# Mutating an antibody against a VOC family protein

The target is a VOC family protein from Pseudomonadota, or possibly one domain of it. The site spans two helical stretches and nearby strands and loops.

Target: MIGLDHLVIRCRDHDTMARFYCDVIGGTVDRHNEPIGLLQIRVGAHLVDLITVDGKLGQRGGVAPGQEGRNLDHFAIQITPFDDEALRAHLAAHNVTIVESGDRYGAEGSGPSIYCLDPEDNIVELKGPSDGVRAANRSETRKQRKL

Starting antibody Fv: VH: EVKLHQSGAELVNPGASVKISCKAPGYALNTYFMEWVKQRPGHGLEWIGEISLDGLFANYNEKFKDKATFTADTSSNTAYMQLSSLTSDDSAVYYCAKAGFNYWGQGTTVTVSS VL: DIELTQSPSSMYASLGERVTITCKASQDINKNLNWFQQKPGKSPKTLIYHADKLADGVPSRFSGSGSGQDYSLIISSLEFEDMGIYYCLQLKSKPYTFGGGTKLELK

Binder residues carry H: (heavy) or L: (light) and are numbered sequentially along each chain; target residues have no prefix. Nothing was measured in a lab: every structure and effect is a computed prediction.

## H:tyrosine 32 to lysine, L:lysine 92 to arginine

Does this mutant bind more or less avidly than the start?

Prediction: Less avidly, it seems. In CDR-H1, H:Tyr32 rests against Ala18, Cys22 and Val29, while L:Lys92 has no steady partner. The mutant cannot be placed reliably, perhaps because lysine covers that nonpolar patch less well than a ring.

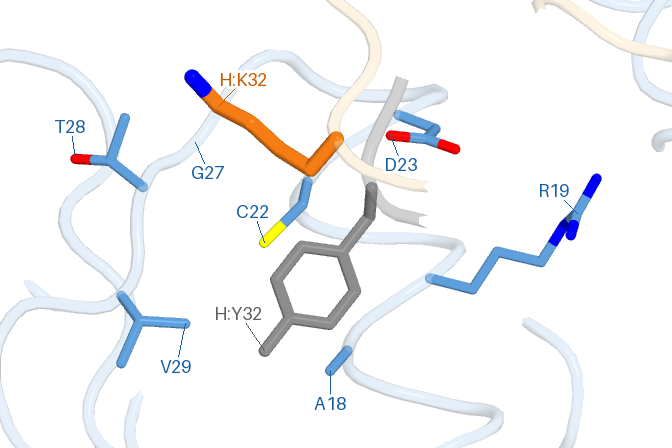
H:tyrosine 32 to lysine near Ala18, Cys22 and Val29, with the old side chain gray, the new orange and the target blue. Throughout, dashed lines are the polar contacts of just the one model drawn; the discussion ignores those that don't recur across predictions.

## L:asparagine 32 to isoleucine, L:lysine 53 to leucine

What verdict describes the binding consequence?

Prediction: Decline. L:Asn32 in CDR-L1 lies against Asn95, and L:Lys53 grazes Ala92. The mutant's position is uncertain, but isoleucine may be a poor neighbour for the polar Asn95.

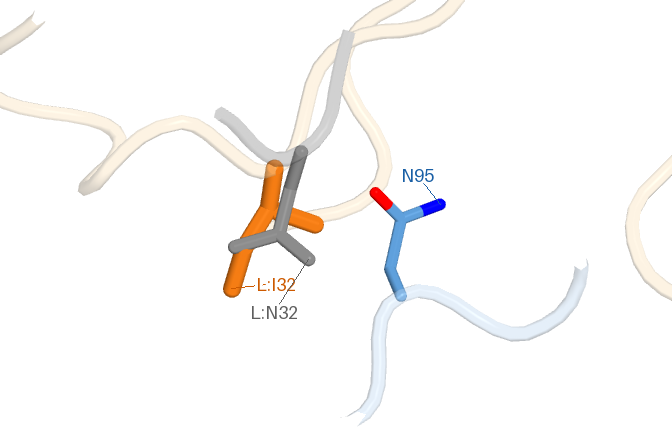
L:asparagine 32 to isoleucine beside Asn95.

## H:tyrosine 32 to lysine, H:aspartate 54 to asparagine, H:phenylalanine 57 to tyrosine

Do these mutations give better affinity than the running best has?

Prediction: No, poorer affinity. In CDR-H2, H:Phe57 nestles among His14, Asp15, His32 and Leu39, and H:Asp54 skims Val29. No dependable complex emerges, and losing the H:Tyr32 ring is again a possible cause.

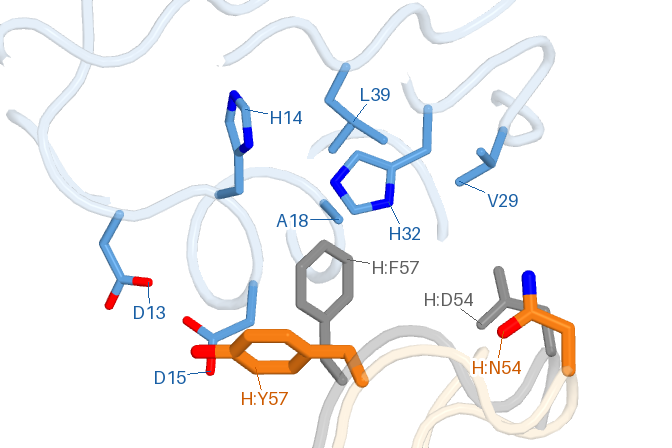
H:phenylalanine 57 to tyrosine and H:aspartate 54 to asparagine near Asp15, Val29 and His32.

## H:tyrosine 32 to lysine, H:serine 52 to threonine, H:phenylalanine 57 to tyrosine

After these mutations, is binding more or less avid?

Prediction: Less avid, it seems. H:Ser52 has no stable contact to lose, and the new contacts are unresolved. The recurring H:Lys32 is a suspect, though it is not tested alone.

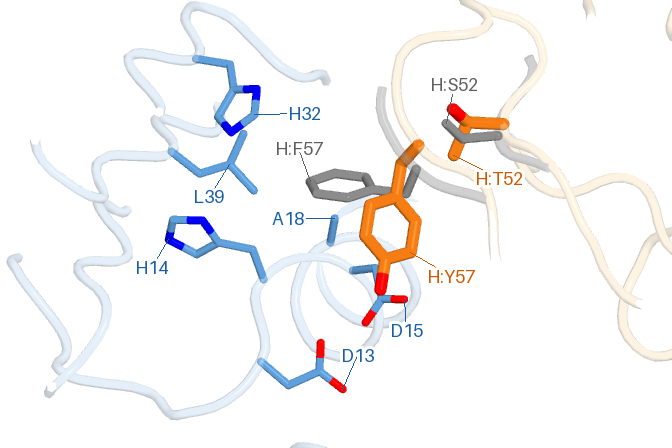
H:phenylalanine 57 to tyrosine and H:serine 52 to threonine near His14, Asp15 and His32.

## H:phenylalanine 57 to asparagine, L:lysine 53 to valine

What happens to binding?

Prediction: Decline. The mutant finds no clear placement. Small, polar asparagine probably cannot replace the ring against His14, His32 and Leu39, although the peripheral L:Val53 may contribute.

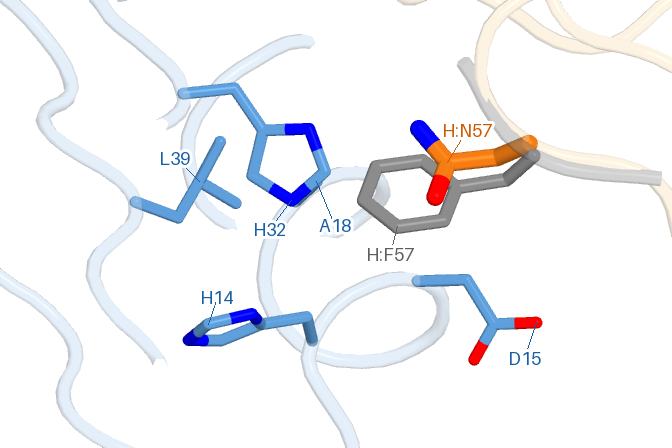
H:phenylalanine 57 to asparagine near His14, His32 and Leu39.

## H:tyrosine 32 to lysine, L:leucine 33 to phenylalanine, L:lysine 92 to arginine

Does this mutant surpass the running best in affinity?

Prediction: No, poorer affinity. L:Leu33 only brushes Asn95. Enlarging it does not rescue the first mutant's pair of mutations, and the interface remains undefined.

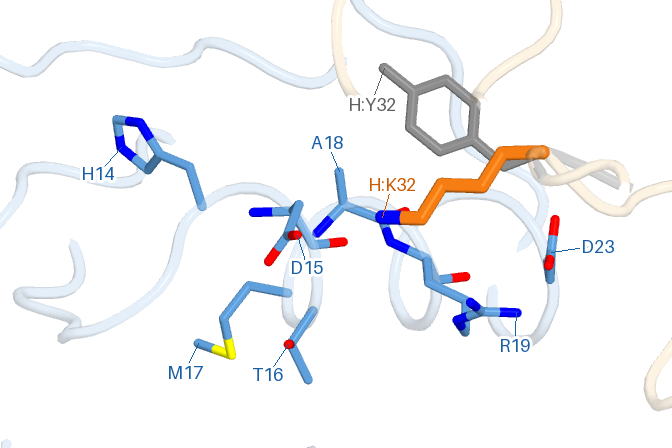
H:tyrosine 32 to lysine near Ala18, Arg19 and Asp23.

## H:tyrosine 32 to serine, L:leucine 33 to valine

With these smaller side chains, is binding more or less avid?

Prediction: Less avid, it seems. No trustworthy complex results. Serine removes the ring from Cys22 and Val29 without adding charge, which suggests that the packing itself matters, though L:Val33 clouds the comparison.

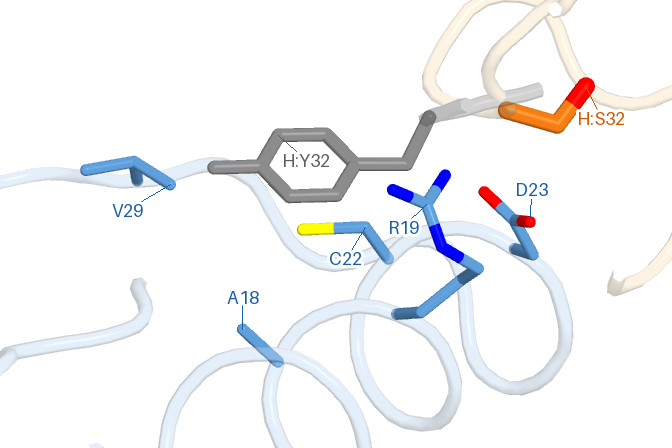
H:tyrosine 32 to serine near Ala18, Cys22 and Val29.

## H:glutamate 50 to phenylalanine, L:leucine 91 to arginine

Which verdict sums up the effect on binding?

Prediction: Decline. H:Glu50 in CDR-H2 forms a salt bridge with Arg19, while L:Leu91 scarcely reaches Asn95. The new arrangement is uncertain, but phenylalanine cannot pair with a charge, a plausible cost.

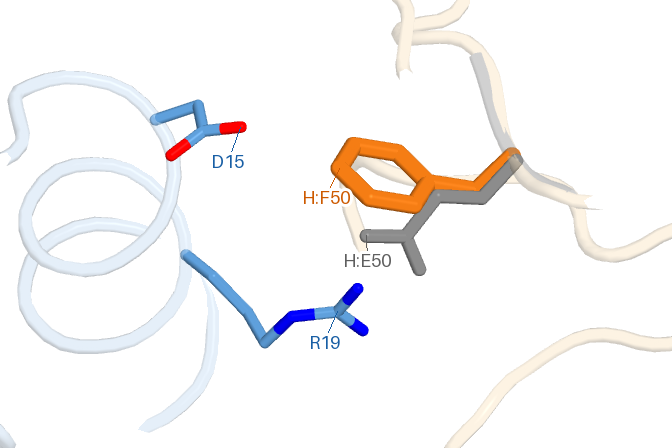
H:glutamate 50 to phenylalanine near Asp15 and Arg19.

## H:phenylalanine 57 to tyrosine, L:tyrosine 49 to leucine, L:lysine 53 to methionine

Is affinity better here than in the running best?

Prediction: No, poorer affinity. The framework residue L:Tyr49 covers Ala92 and Ala93, with L:Lys53 at the edge. A flat ring may suit these small helical residues better than leucine, but no reliable structure shows which mutation matters.

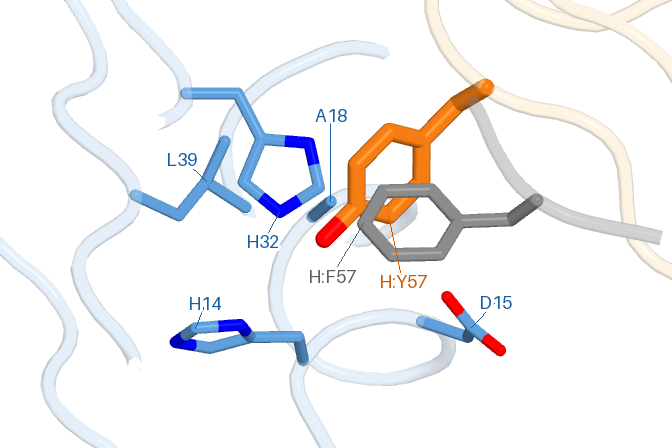
H:phenylalanine 57 to tyrosine near Asp15, His32 and Leu39.

## H:phenylalanine 33 to serine, L:asparagine 30 to aspartate, L:histidine 50 to arginine

What is the binding consequence?

Prediction: Decline. H:Phe33 leans on Asp15 and Arg19, L:His50 meets Ala92 and hydrogen-bonds to Asn95, and L:Asn30 grazes Thr97. The mutant docks ambiguously, possibly because both chains lose a contacting ring.

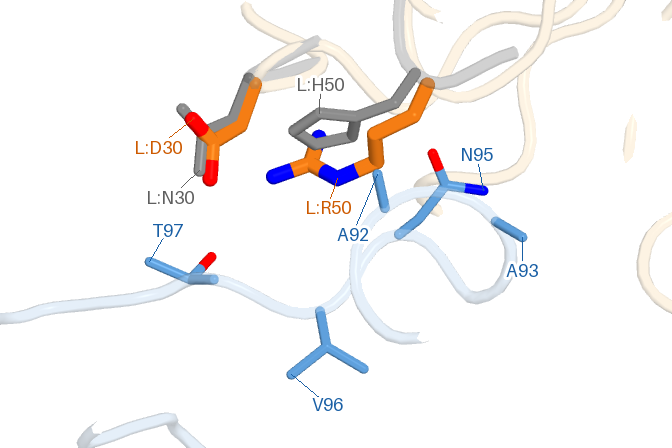
L:histidine 50 to arginine and L:asparagine 30 to aspartate near Ala92, Asn95 and Thr97.

## H:phenylalanine 57 to arginine, L:leucine 33 to glutamine

Does this mutant hold the target more or less avidly?

Prediction: Less avidly, it seems. Its contacts cannot be assigned. Flexible, charged arginine may fit poorly against His32 and Leu39, and glutamine could unsettle CDR-L1. The start remains the running best.

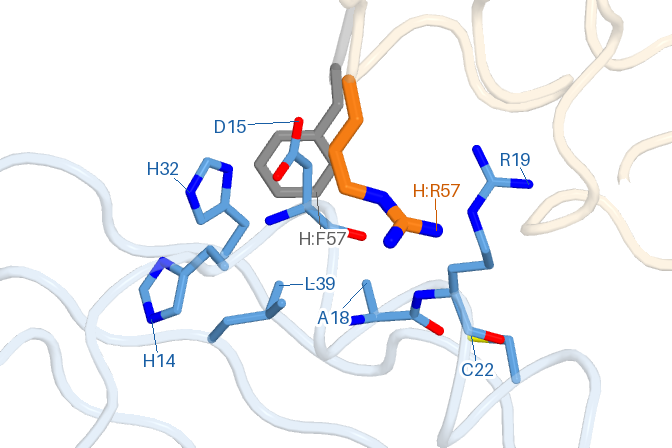
H:phenylalanine 57 to arginine near Asp15, His32 and Leu39.

## H:phenylalanine 57 to tyrosine, L:leucine 33 to phenylalanine, L:proline 95 to tyrosine

Do these mutations give better affinity than the running best has?

Prediction: Yes, far better affinity. H:Tyr57 keeps the old ring's partners, adds Ala18 and Val29, and hydrogen-bonds to the side chain and backbone of Asp15. L:Phe33 still only brushes Asn95, and L:Tyr95 grazes Arg19 where proline had no steady contact.

Nearby, H:Tyr32 trades Ala18 for Thr28 and bonds to the Val29 backbone, H:Phe33 trades Asp15 for Ala18, and H:Thr31 eases off Asp23. A ring with a hydroxyl plausibly suits the partly polar patch around Asp15, yet H:Tyr57 and L:Phe33 both appeared in losing mutants, so credit belongs to the combination. All three mutations carry forward.

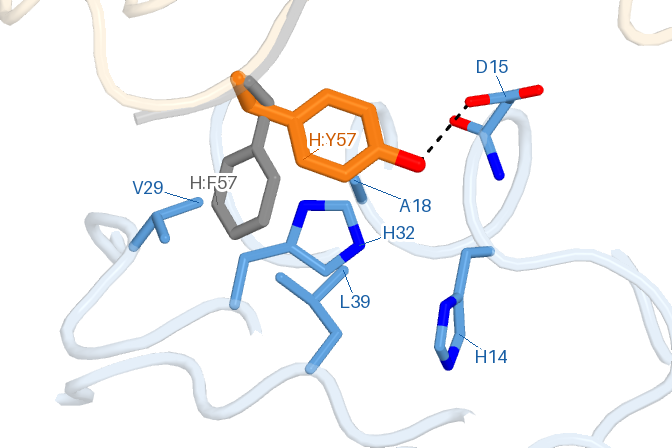
H:phenylalanine 57 to tyrosine near Asp15, Ala18, Val29 and His32.

## H:glycine 100 to alanine, L:asparagine 30 to arginine

After these mutations, is binding more or less avid?

Prediction: More avid, it seems. Where L:Asn30 only skimmed Thr97, the longer, positive L:Arg30 forms a salt bridge with Asp121. In CDR-H3, H:Ala100 brushes Ala93 as well as His94, and H:Asn102 gains a hydrogen bond to the Ala93 backbone. Either mutation could be responsible, and both join the running best.

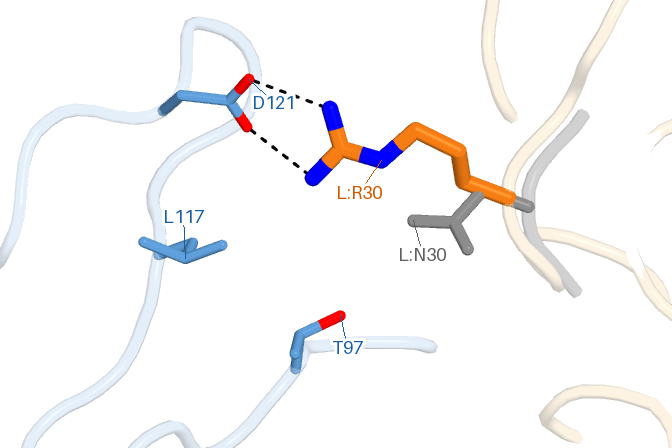
L:asparagine 30 to arginine near Thr97, Leu117 and Asp121.

## H:threonine 31 to serine, H:tyrosine 32 to lysine

What verdict captures the effect on binding?

Prediction: Decline. H:Ser31 turns a faint contact with Asp23 into a hydrogen bond. H:Lys32 retains Cys22, Thr28 and Asp23 and bonds to the Gly26 backbone, but loses both packing and hydrogen bonding with Val29. That loss may outweigh the gains, and neither mutation is kept.

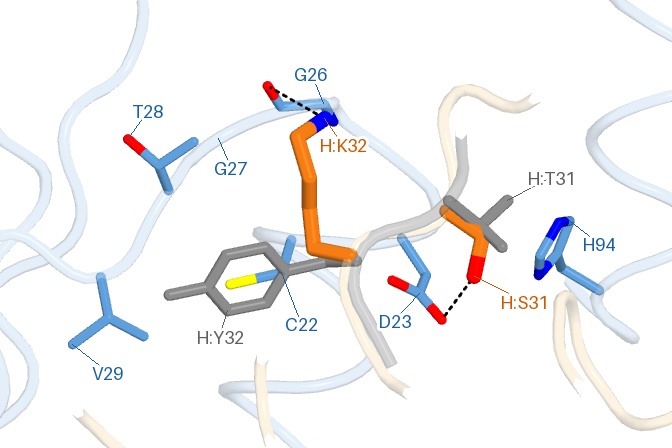
H:threonine 31 to serine and H:tyrosine 32 to lysine near Asp23, Gly26 and Val29.

## H:phenylalanine 33 to serine, L:leucine 91 to asparagine, L:tyrosine 96 to histidine

Does this mutant have better affinity than the running best?

Prediction: No, far poorer affinity. H:Phe33 lies against Ala18, Arg19 and Asp23. In CDR-L3, L:Tyr96 presses on and hydrogen-bonds to Arg19, while L:Leu91 hardly meets Asn95. No convincing complex forms, perhaps because both large rings flanking Arg19 are replaced.

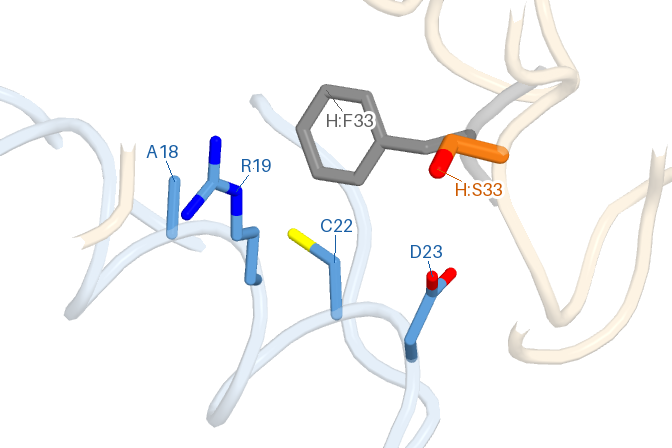
H:phenylalanine 33 to serine near Ala18, Arg19 and Asp23.

## What this target wants

The overall best, predicted to bind far better than the start, carries H:Tyr57, H:Ala100, L:Arg30, L:Phe33 and L:Tyr95.

Final design: VH: EVKLHQSGAELVNPGASVKISCKAPGYALNTYFMEWVKQRPGHGLEWIGEISLDGLYANYNEKFKDKATFTADTSSNTAYMQLSSLTSDDSAVYYCAKAAFNYWGQGTTVTVSS VL: DIELTQSPSSMYASLGERVTITCKASQDIRKNFNWFQQKPGKSPKTLIYHADKLADGVPSRFSGSGSGQDYSLIISSLEFEDMGIYYCLQLKSKYYTFGGGTKLELK

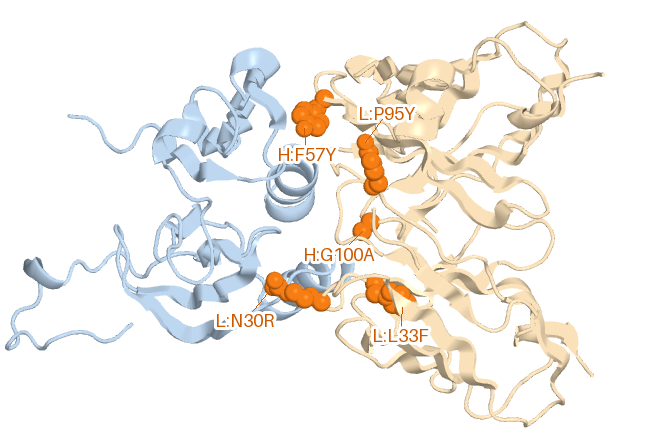
The final complex, with the target pale blue, the binder pale orange and side chains that differ from the start as orange spheres.

On one side of the site, the predictions favor aromatic rings that also hydrogen-bond: H:Tyr32 at Cys22 and Val29, and H:Tyr57 at Asp15 and His32. They favor surrounding Arg19 with the acidic H:Glu50 and the rings of H:Phe33 and L:Tyr96, while the positive L:Lys94 pairs with Asp13 and Asp15.

On the other side, they favor the L:Tyr49 ring over Ala92 and Ala93, polar partners for Asn95 (L:Asn32, L:Asn34 and L:His50), and the long, positive L:Arg30 reaching Asp121.

They disfavor replacing the interface rings with small or charged side chains, or removing the acid at H:Glu50. Because every mutant combines mutations, each single-position preference remains an inference.